User: The target is a MerR HTH family regulatory protein from Sulfidibacter corallicola, possibly a single domain of it: MTVQKPSELIFQELSSFAKKHNLNLSVKELSTWAERMFTRLNGQLVTHKEAAAMLGVSPEMMHHYRKDALIEGIPKNPHAARPHWLYQLCDVLQLKSYRASLRAKRQTSGQA

The starting binder is a nanobody: QVQLVESGGGLVQAGGSLRLSCAVSGRTSSVYVAGWFRQAPGKEREFVAGIRWRTGGTYVADSAKGRFTISRDNAKNSVYLQMDSLKPEDTALYYCAAGELGLIAFMTDEDAYDYWGQGTQVTVSS

Structure prediction before any mutation:
Amino acid sequence: MTVQKPSELIFQELSSFAKKHNLNLSVKELSTWAERMFTRLNGQLVTHKEAAAMLGVSPEMMHHYRKDALIEGIPKNPHAARPHWLYQLCDVLQLKSYRASLRAKRQTSGQA
Amino acid sequence: QVQLVESGGGLVQAGGSLRLSCAVSGRTSSVYVAGWFRQAPGKEREFVAGIRWRTGGTYVADSAKGRFTISRDNAKNSVYLQMDSLKPEDTALYYCAAGELGLIAFMTDEDAYDYWGQGTQVTVSS
């Protein structure tokens, strides 16, 4: 699998931070903290604009991702005809990693 | 750290129904997605249905669409697979699984699931 789990992405960021600041943290300690952070983020929601910004795409592209079932949209008001859309933060992170994986594959294949 | 225990399997006639249950315990805050897989004798394990733990969003494999329904009960930390209109082809060992990856491309991939039950047998007679 070329897409990393959110907890693995968090681990990588914590490892980089610990190295940059000379913190003496073991792999086990870093793994524990990464898991705790994932647990806290597991319920976090972001707005349509925030999700689009995180992915580096237009809000219109974000609608396409939702309509194509590539990411689940959560209607803030499910009774509204044109709801404001929310997304799980971990879904947006996963989609970002997935898109980066696809770009890497295209560059490798196109250059061969 | 997450334990999954399946129940509800058994022998049923074609056209009948069964409801599988999966009790999820341990560090349930680590669960992002739960799903059901099945493995028939001599075949590869295949995705049946998955559910997003927090939102309840579901995805069902084409072979089960319209016949099987996945659901959850957060109060009981349980996941269910309602299987209707059962066919002999549905005979398999059914596994409950849980993991972190919830996008459709990953939800159907067994390698995306970190925790697995031991399975419950479903046998559909003709």
């Amino acid at each position: 699998m070329t897409v990393q789990k959110p907890s693995e992405l968090i681990f990588q960021e914590l490892s980089s931070f610990a190295k940059k600041h000379n913190l003496n943290l073991s792999v086990k300690e870093l793994s524990t903290w990464a898991e705790r952070m994932f647990t806290r983020l597991n319920g976090q929601l972001v707005t349509h604009k925030e999700a689009a910004a995180m992915l580096g795409v237009s809000p219109e592209m974000m609608h396409h991702y939702r309509k194509d079932a590539l990411i689940e949209g959560i209607p803030k008001n499910p009774h509204a005809a044109r709801p404001h859309w929310l997304y799980q933060l971990c879904d947006v992170l996963q989609l970002k990693s997935y898109r980066a994986s696809l770009r890497a594959k295209r560059q490798t294949s196109g250059q061969a | 750290q997450v334990q999954l225990v399946e129940s509800g399997g058994g022998l049923v006639q074609a056209g009948g129904s069964l409801r599988l249950s999966c009790a999820v315990s341990g560090r349930t805050s680590s669960v992002y997605v739960a799903g059901w897989f099945r493995q028939a004798p001599g075949k590869e394990r295949e995705f049946v249905a998955g559910i997003r733990w927090r939102t309840g969003g579901t995805y069902v494999a084409d072979s089960a669409k319209g016949r099987f329904t996945i659901s959850r009960d957060n109060a009981k930390n349980s996941v269910y697979l309602q299987m209707d209109s059962l066919k002999p082809e549905d005979t398999a060992l059914y596994y409950c699984a849980a993991g972190e990856l919830g996008l459709i491309a990953f939800m159907t991939d067994e390698d995306a699931y970190d925790y697995w039950g031991q399975g419950t047998q479903v046998t559909v007679s003709s």

Where do they meet?

Model: Numbering runs sequentially along each chain, with no antibody scheme. The nanobody's CDR1 lies against target F38 and N42, and CDR2 against E72, I74 and Q88. CDR3 covers the target's N-terminus and the helix bearing D91, Q94, L95 and Y98. All structures and changes in binding here are computed, not measured.

User: With the starting design as the incumbent, what would you expect G102A to do to binding?

Model: Probably weaken it. G102 in CDR3 hydrogen-bonds through its backbone to target Q94, and the alanine mutant has no reliable pose. The loop may need glycine's small size or backbone freedom here.

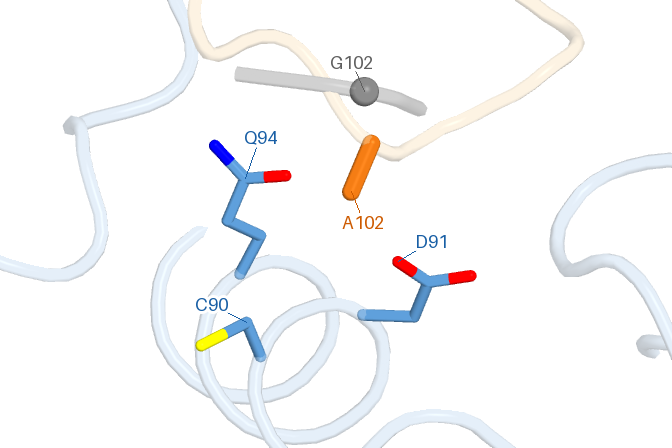
G102A near target C90, D91 and Q94, with the old side chain gray, the new one orange and target residues blue. The close-ups each come from a single predicted structure, whose polar contacts are dashed; the text follows the consensus of the predictions, so the two can differ.

User: If we make T55H, do we lose affinity?

Model: No, we are predicted to gain it, and this mutant becomes the incumbent. In CDR2, threonine hydrogen-bonds to target E72 and packs against I74 and Q88. Histidine gives up the E72 bond but also reaches G43 and L45, bonding to the G43 backbone and, through its own backbone, to Q88. Binder G57 picks up a backbone bond to E72, while Y32 and R52 lose bonds to Q88 and E100 loses one to Q94. The larger side chain plausibly fills this patch better.

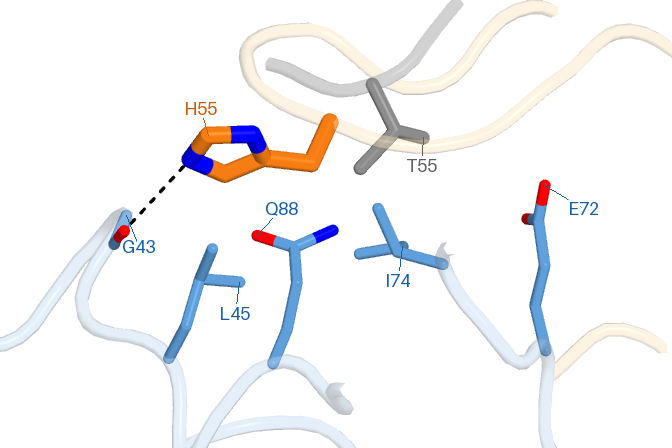
T55H among target G43, L45, E72, I74 and Q88.

User: Is E100P better, worse or the same as the incumbent?

Model: Far worse, by prediction. E100 in CDR3 rests against target K5, P6, S7 and F38, hydrogen-bonding to both the side chain and backbone of S7. No convincing pose emerges with proline, which cannot reproduce glutamate's bonds and may also distort the loop.

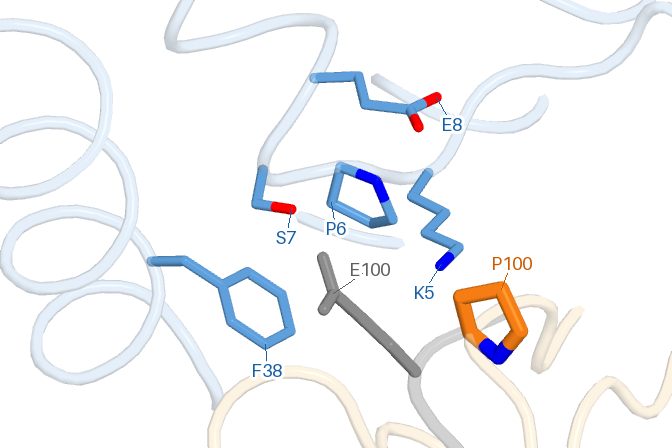
E100P beside target K5, P6, S7, E8 and F38.

User: Is it correct to say that F106V outperforms the incumbent?

Model: Incorrect; it is predicted to underperform. The CDR3 phenylalanine lies against target V3 and Y98, whereas valine only grazes V3. It is hydrophobic too, but seems too short to span the two.

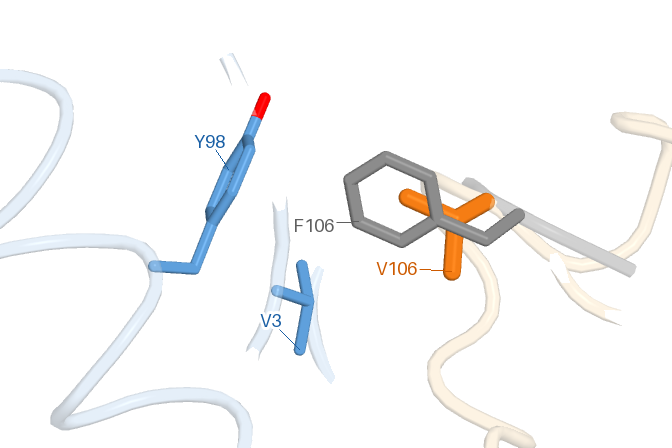
F106V with target V3 and Y98.

User: Categorise G56N: affinity-enhancing, affinity-reducing or affinity-neutral.

Model: Strongly affinity-reducing, as modelled. G56 in CDR2 only brushes target E72 and I74, yet the mutant cannot be placed with confidence. Such light contact does not explain the loss; perhaps there is no room for a side chain, or the turn needs glycine.

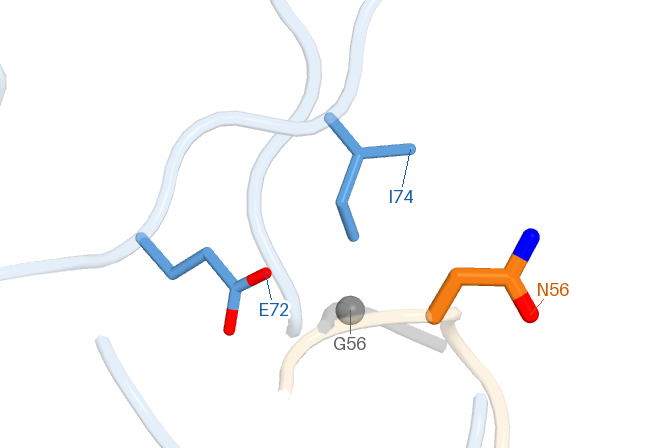
G56N near target E72 and I74, with the mutant laid onto the earlier design's pose.

User: What would you expect from Y32F?

Model: Probably much weaker binding. Y32 in CDR1 nestles among target F38, N42, Q88, C90 and D91, hydrogen-bonding to the side chain and backbone of D91. Phenylalanine yields no dependable pose. One possibility is that a rigid ring fits poorly against this acid without a hydroxyl to engage it.

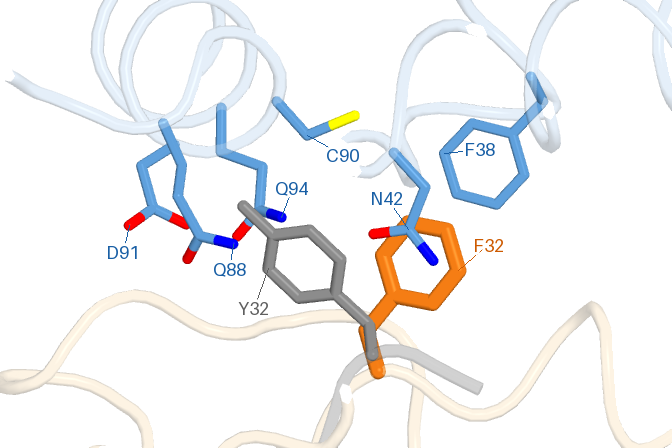
Y32F among target F38, N42, Q88, C90, D91 and Q94.

User: If we make S29Y, do we lose affinity?

Model: Yes, predicted affinity falls sharply. S29 in CDR1 makes a backbone hydrogen bond to target N42, and the mutant has no well-defined pose. Tyrosine could in principle keep a backbone bond, so its bulk may be displacing the loop.

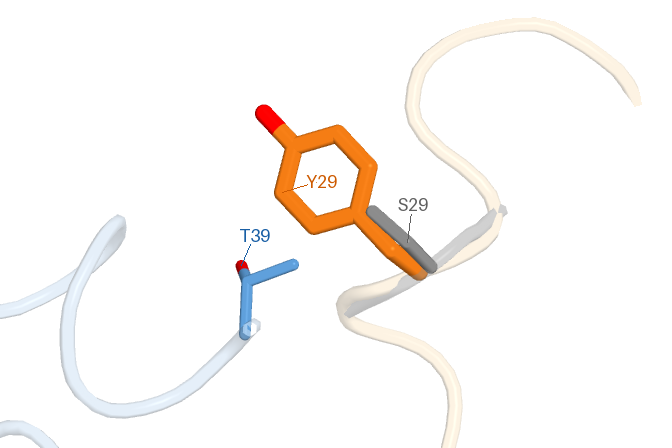
S29Y next to target T39.

User: Is F106Y better, worse or the same?

Model: About the same in predicted binding, so the incumbent stays. Tyrosine sits against target V3 and Y98 just as phenylalanine does. Together with the valine result, this suggests that the ring's reach matters and the hydroxyl adds little.

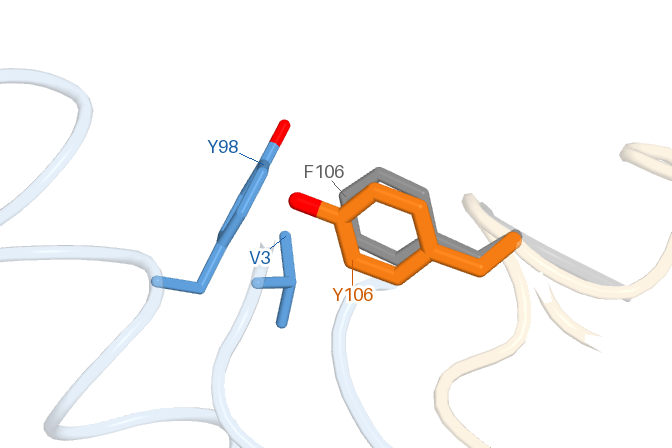
F106Y with target V3 and Y98.

User: Does H55I outperform the incumbent?

Model: No; computed performance is on par, and histidine stays. Isoleucine keeps the packing on target L45 and I74 and the backbone bond to Q88. It loses the bond to G43 and the packing on G43 and Q88, and binder R54 also leaves G43. Histidine and isoleucine both reach L45, which threonine does not, so covering that hydrophobic patch may matter more than bonding to G43.

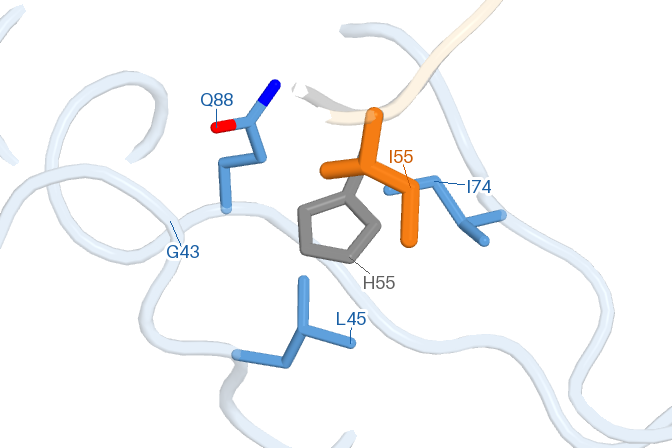
H55I among target G43, L45, I74 and Q88.

User: Categorise R52L by its effect on affinity.

Model: Predicted to be severely affinity-reducing. R52 in CDR2 forms salt bridges with target E72 and D91, and leucine gives no credible pose. A shorter, uncharged side chain presumably leaves both acids without their shared partner.

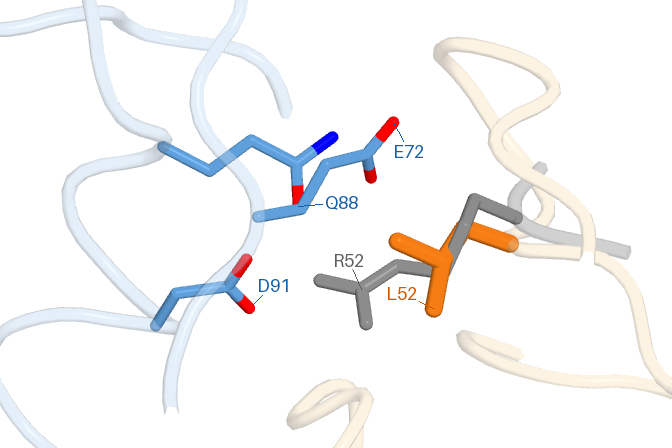
R52L near target E72, Q88 and D91.

User: What should G56I do to the strength of binding?

Model: Probably weaken it greatly. Glycine's faint contact with target E72 and I74 again gives way to an uncertain pose. Polar asparagine and hydrophobic isoleucine fare alike, which points to space or backbone shape as the constraint.

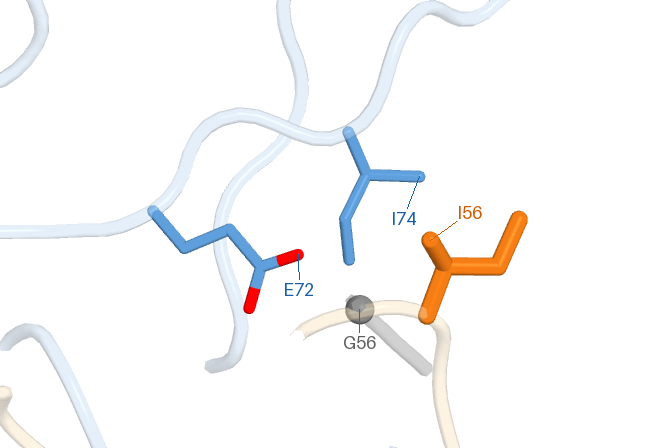
G56I near target E72 and I74.

User: If we make R27Y, do we lose affinity?

Model: No, predicted affinity is roughly kept, and the incumbent is unchanged. R27 in CDR1 forms a salt bridge with target E35. Tyrosine makes no lasting contact, though binder S29 now packs against T39. Either that compensates or the bridge contributes little, as is common for charge pairs exposed to water.

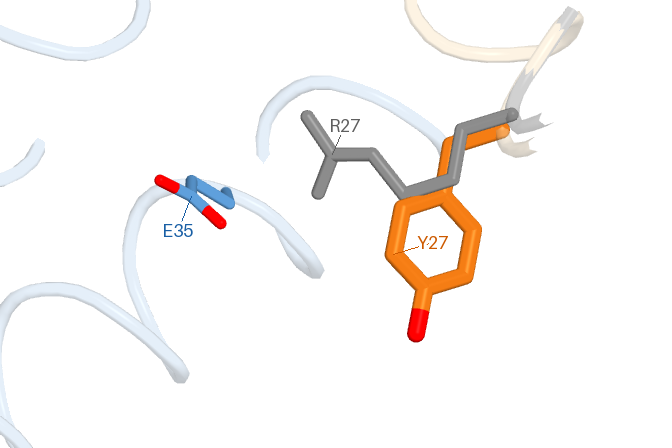
R27Y near target E35.

User: Is Y32M better, worse or the same as the incumbent?

Model: About the same, by prediction, so tyrosine stays. Methionine touches only target F38 and C90, giving up both bonds to D91 and the packing on N42, Q88 and D91. Those bonds are therefore not indispensable in the model. A flexible chain may settle on the hydrophobic part of the site in a way phenylalanine cannot, but the contacts do not fully explain the difference.

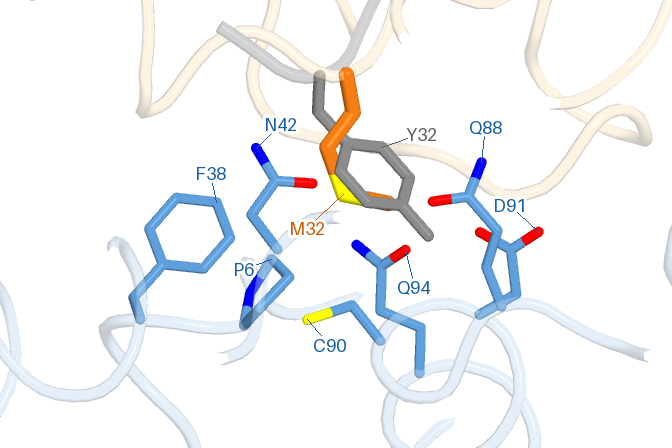
Y32M among target P6, F38, N42, Q88, C90, D91 and Q94.

User: Is it correct that S30D outperforms the incumbent?

Model: Incorrect; the two are predicted to be level, and the mutation is not kept. S30 in CDR1 rests on target F38, which aspartate hardly reaches, while binder L101 gains contact with M1. The position seems to contribute little.

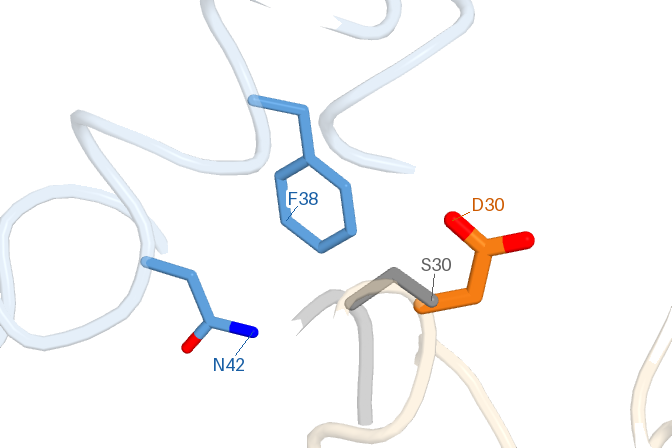
S30D near target F38 and N42.

User: Categorise L101I.

Model: Affinity-enhancing, as modelled, and it joins T55H in the incumbent. Leucine in CDR3 packs against target V3, K5 and Q94; isoleucine keeps only V3 and K5. The contacts do not account for the gain, although branching nearer the backbone might steady the loop against the target's N-terminus.

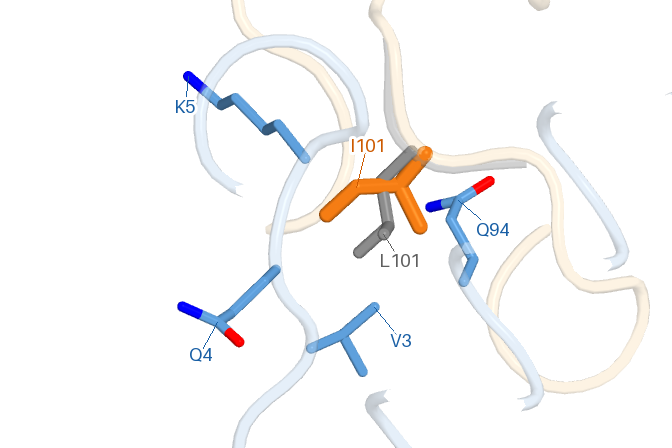
L101I beside target V3, Q4, K5 and Q94.

User: What would you expect E100D to do?

Model: Probably weaken binding. Aspartate keeps the packing on target K5 and F38, and adds P6 and a backbone bond to Q94, but loses the hydrogen bond to S7. Nearby, binder L103 trades Y98 for D91, and F106 loses M1. With the charge unchanged, the likely cost is a side chain one carbon too short to reach S7.

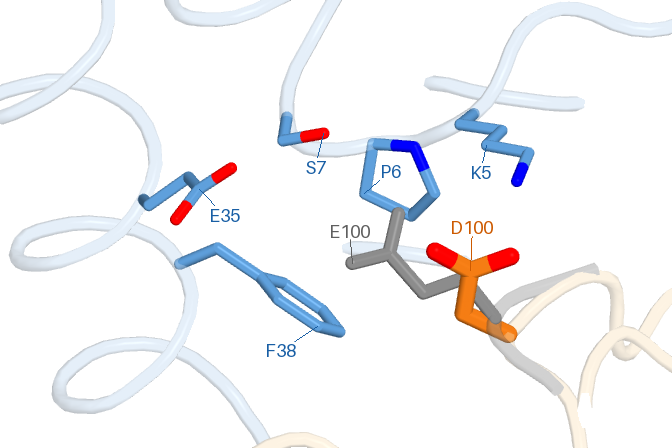
E100D beside target K5, P6, S7, E35 and F38.

User: If we make I104P, do we lose affinity?

Model: No, the predicted gain is large, and this mutant becomes the incumbent. Isoleucine in CDR3 leans on target E72, whereas proline settles against A69, L70 and I71. Binder R52 now packs on E72, R54 bonds to the N42 backbone, and E100 regains its backbone bond to Q94, though L103 loses Y98. Proline may fix CDR3 in a shape that suits this target loop while leaving room for R52.

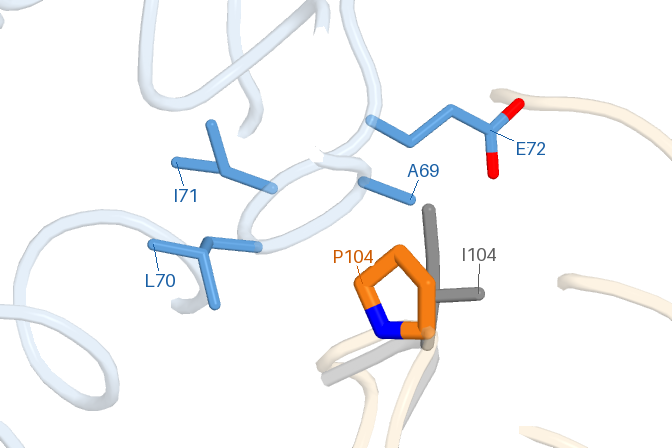
I104P against target A69, L70, I71 and E72.

User: Is Y32N better, worse or the same?

Model: Worse, by prediction. Asparagine makes a hydrogen bond to target N42 but loses tyrosine's packing and its bonds to D91. Binder V31 and R54 also lose their bonds to N42, and S29 leaves T39. Unlike methionine, this short polar residue does not cover F38 and C90, which may loosen the neighbouring contacts.

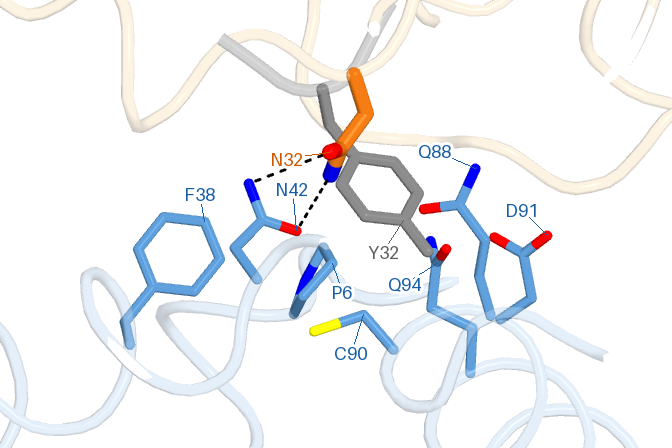
Y32N among target P6, F38, N42, Q88, C90, D91 and Q94.

User: Does P104V outperform the incumbent?

Model: No; it is predicted to underperform by a wide margin. Valine leaves target A69, L70 and I71 and leans on E72, as isoleucine does. Binder R52 loses its packing on E72, and R54 its bond to N42. This reversal suggests that proline's ring and backbone restraint matter more than being small and hydrophobic.

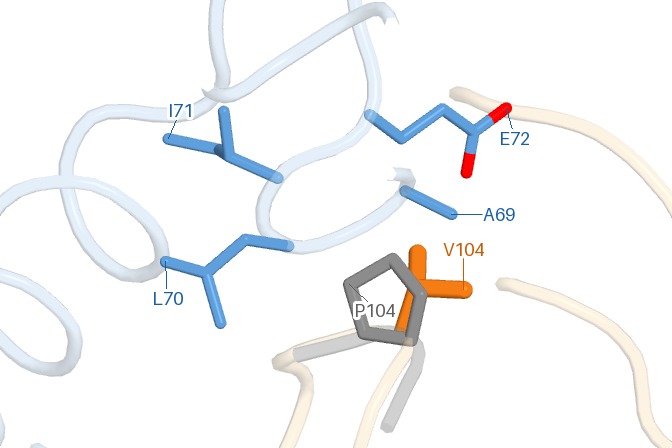
P104V near target A69, L70, I71 and E72.

User: Which design is best overall?

Model: The one carrying T55H, L101I and I104P, which has a confidently modelled interface and is predicted to bind far better than the start: QVQLVESGGGLVQAGGSLRLSCAVSGRTSSVYVAGWFRQAPGKEREFVAGIRWRHGGTYVADSAKGRFTISRDNAKNSVYLQMDSLKPEDTALYYCAAGEIGLPAFMTDEDAYDYWGQGTQVTVSS

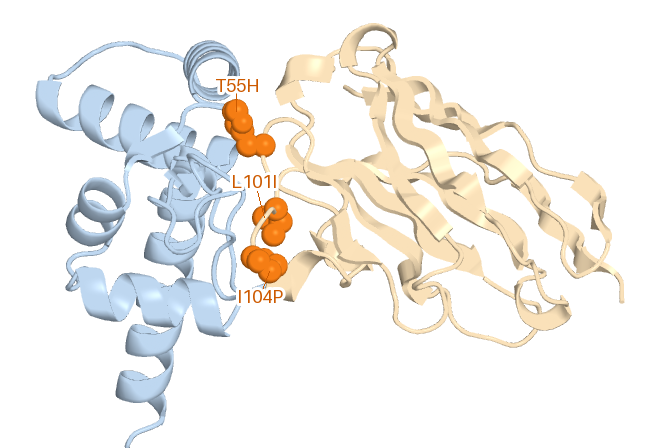
The whole final complex, with the target pale blue, the binder pale orange and side chains that differ from the start as orange spheres.

User: What does this target want from a binder?

Model: The predictions favor hydrophobic cover around a few well-placed polar contacts. In CDR2, that means arginine at 52 to bridge target E72 and D91, and histidine or isoleucine at 55 to reach L45 and I74. In CDR1, position 32 does best covering target F38 and C90 with tyrosine, which also bonds to D91, or with methionine.

In CDR3, they favor glutamate at 100 to reach target S7, isoleucine at 101 against V3 and K5, proline at 104 against A69 to I71, and an aromatic ring at 106 spanning V3 and Y98. Binder positions 27 and 30 each tolerate the one change tried.

They disfavor replacing the binder's glycines at 56 and 102, adding bulk at 29, or removing the charge at 52. Also to be avoided are phenylalanine or asparagine at 32, proline or aspartate at 100, and valine at 104 or 106.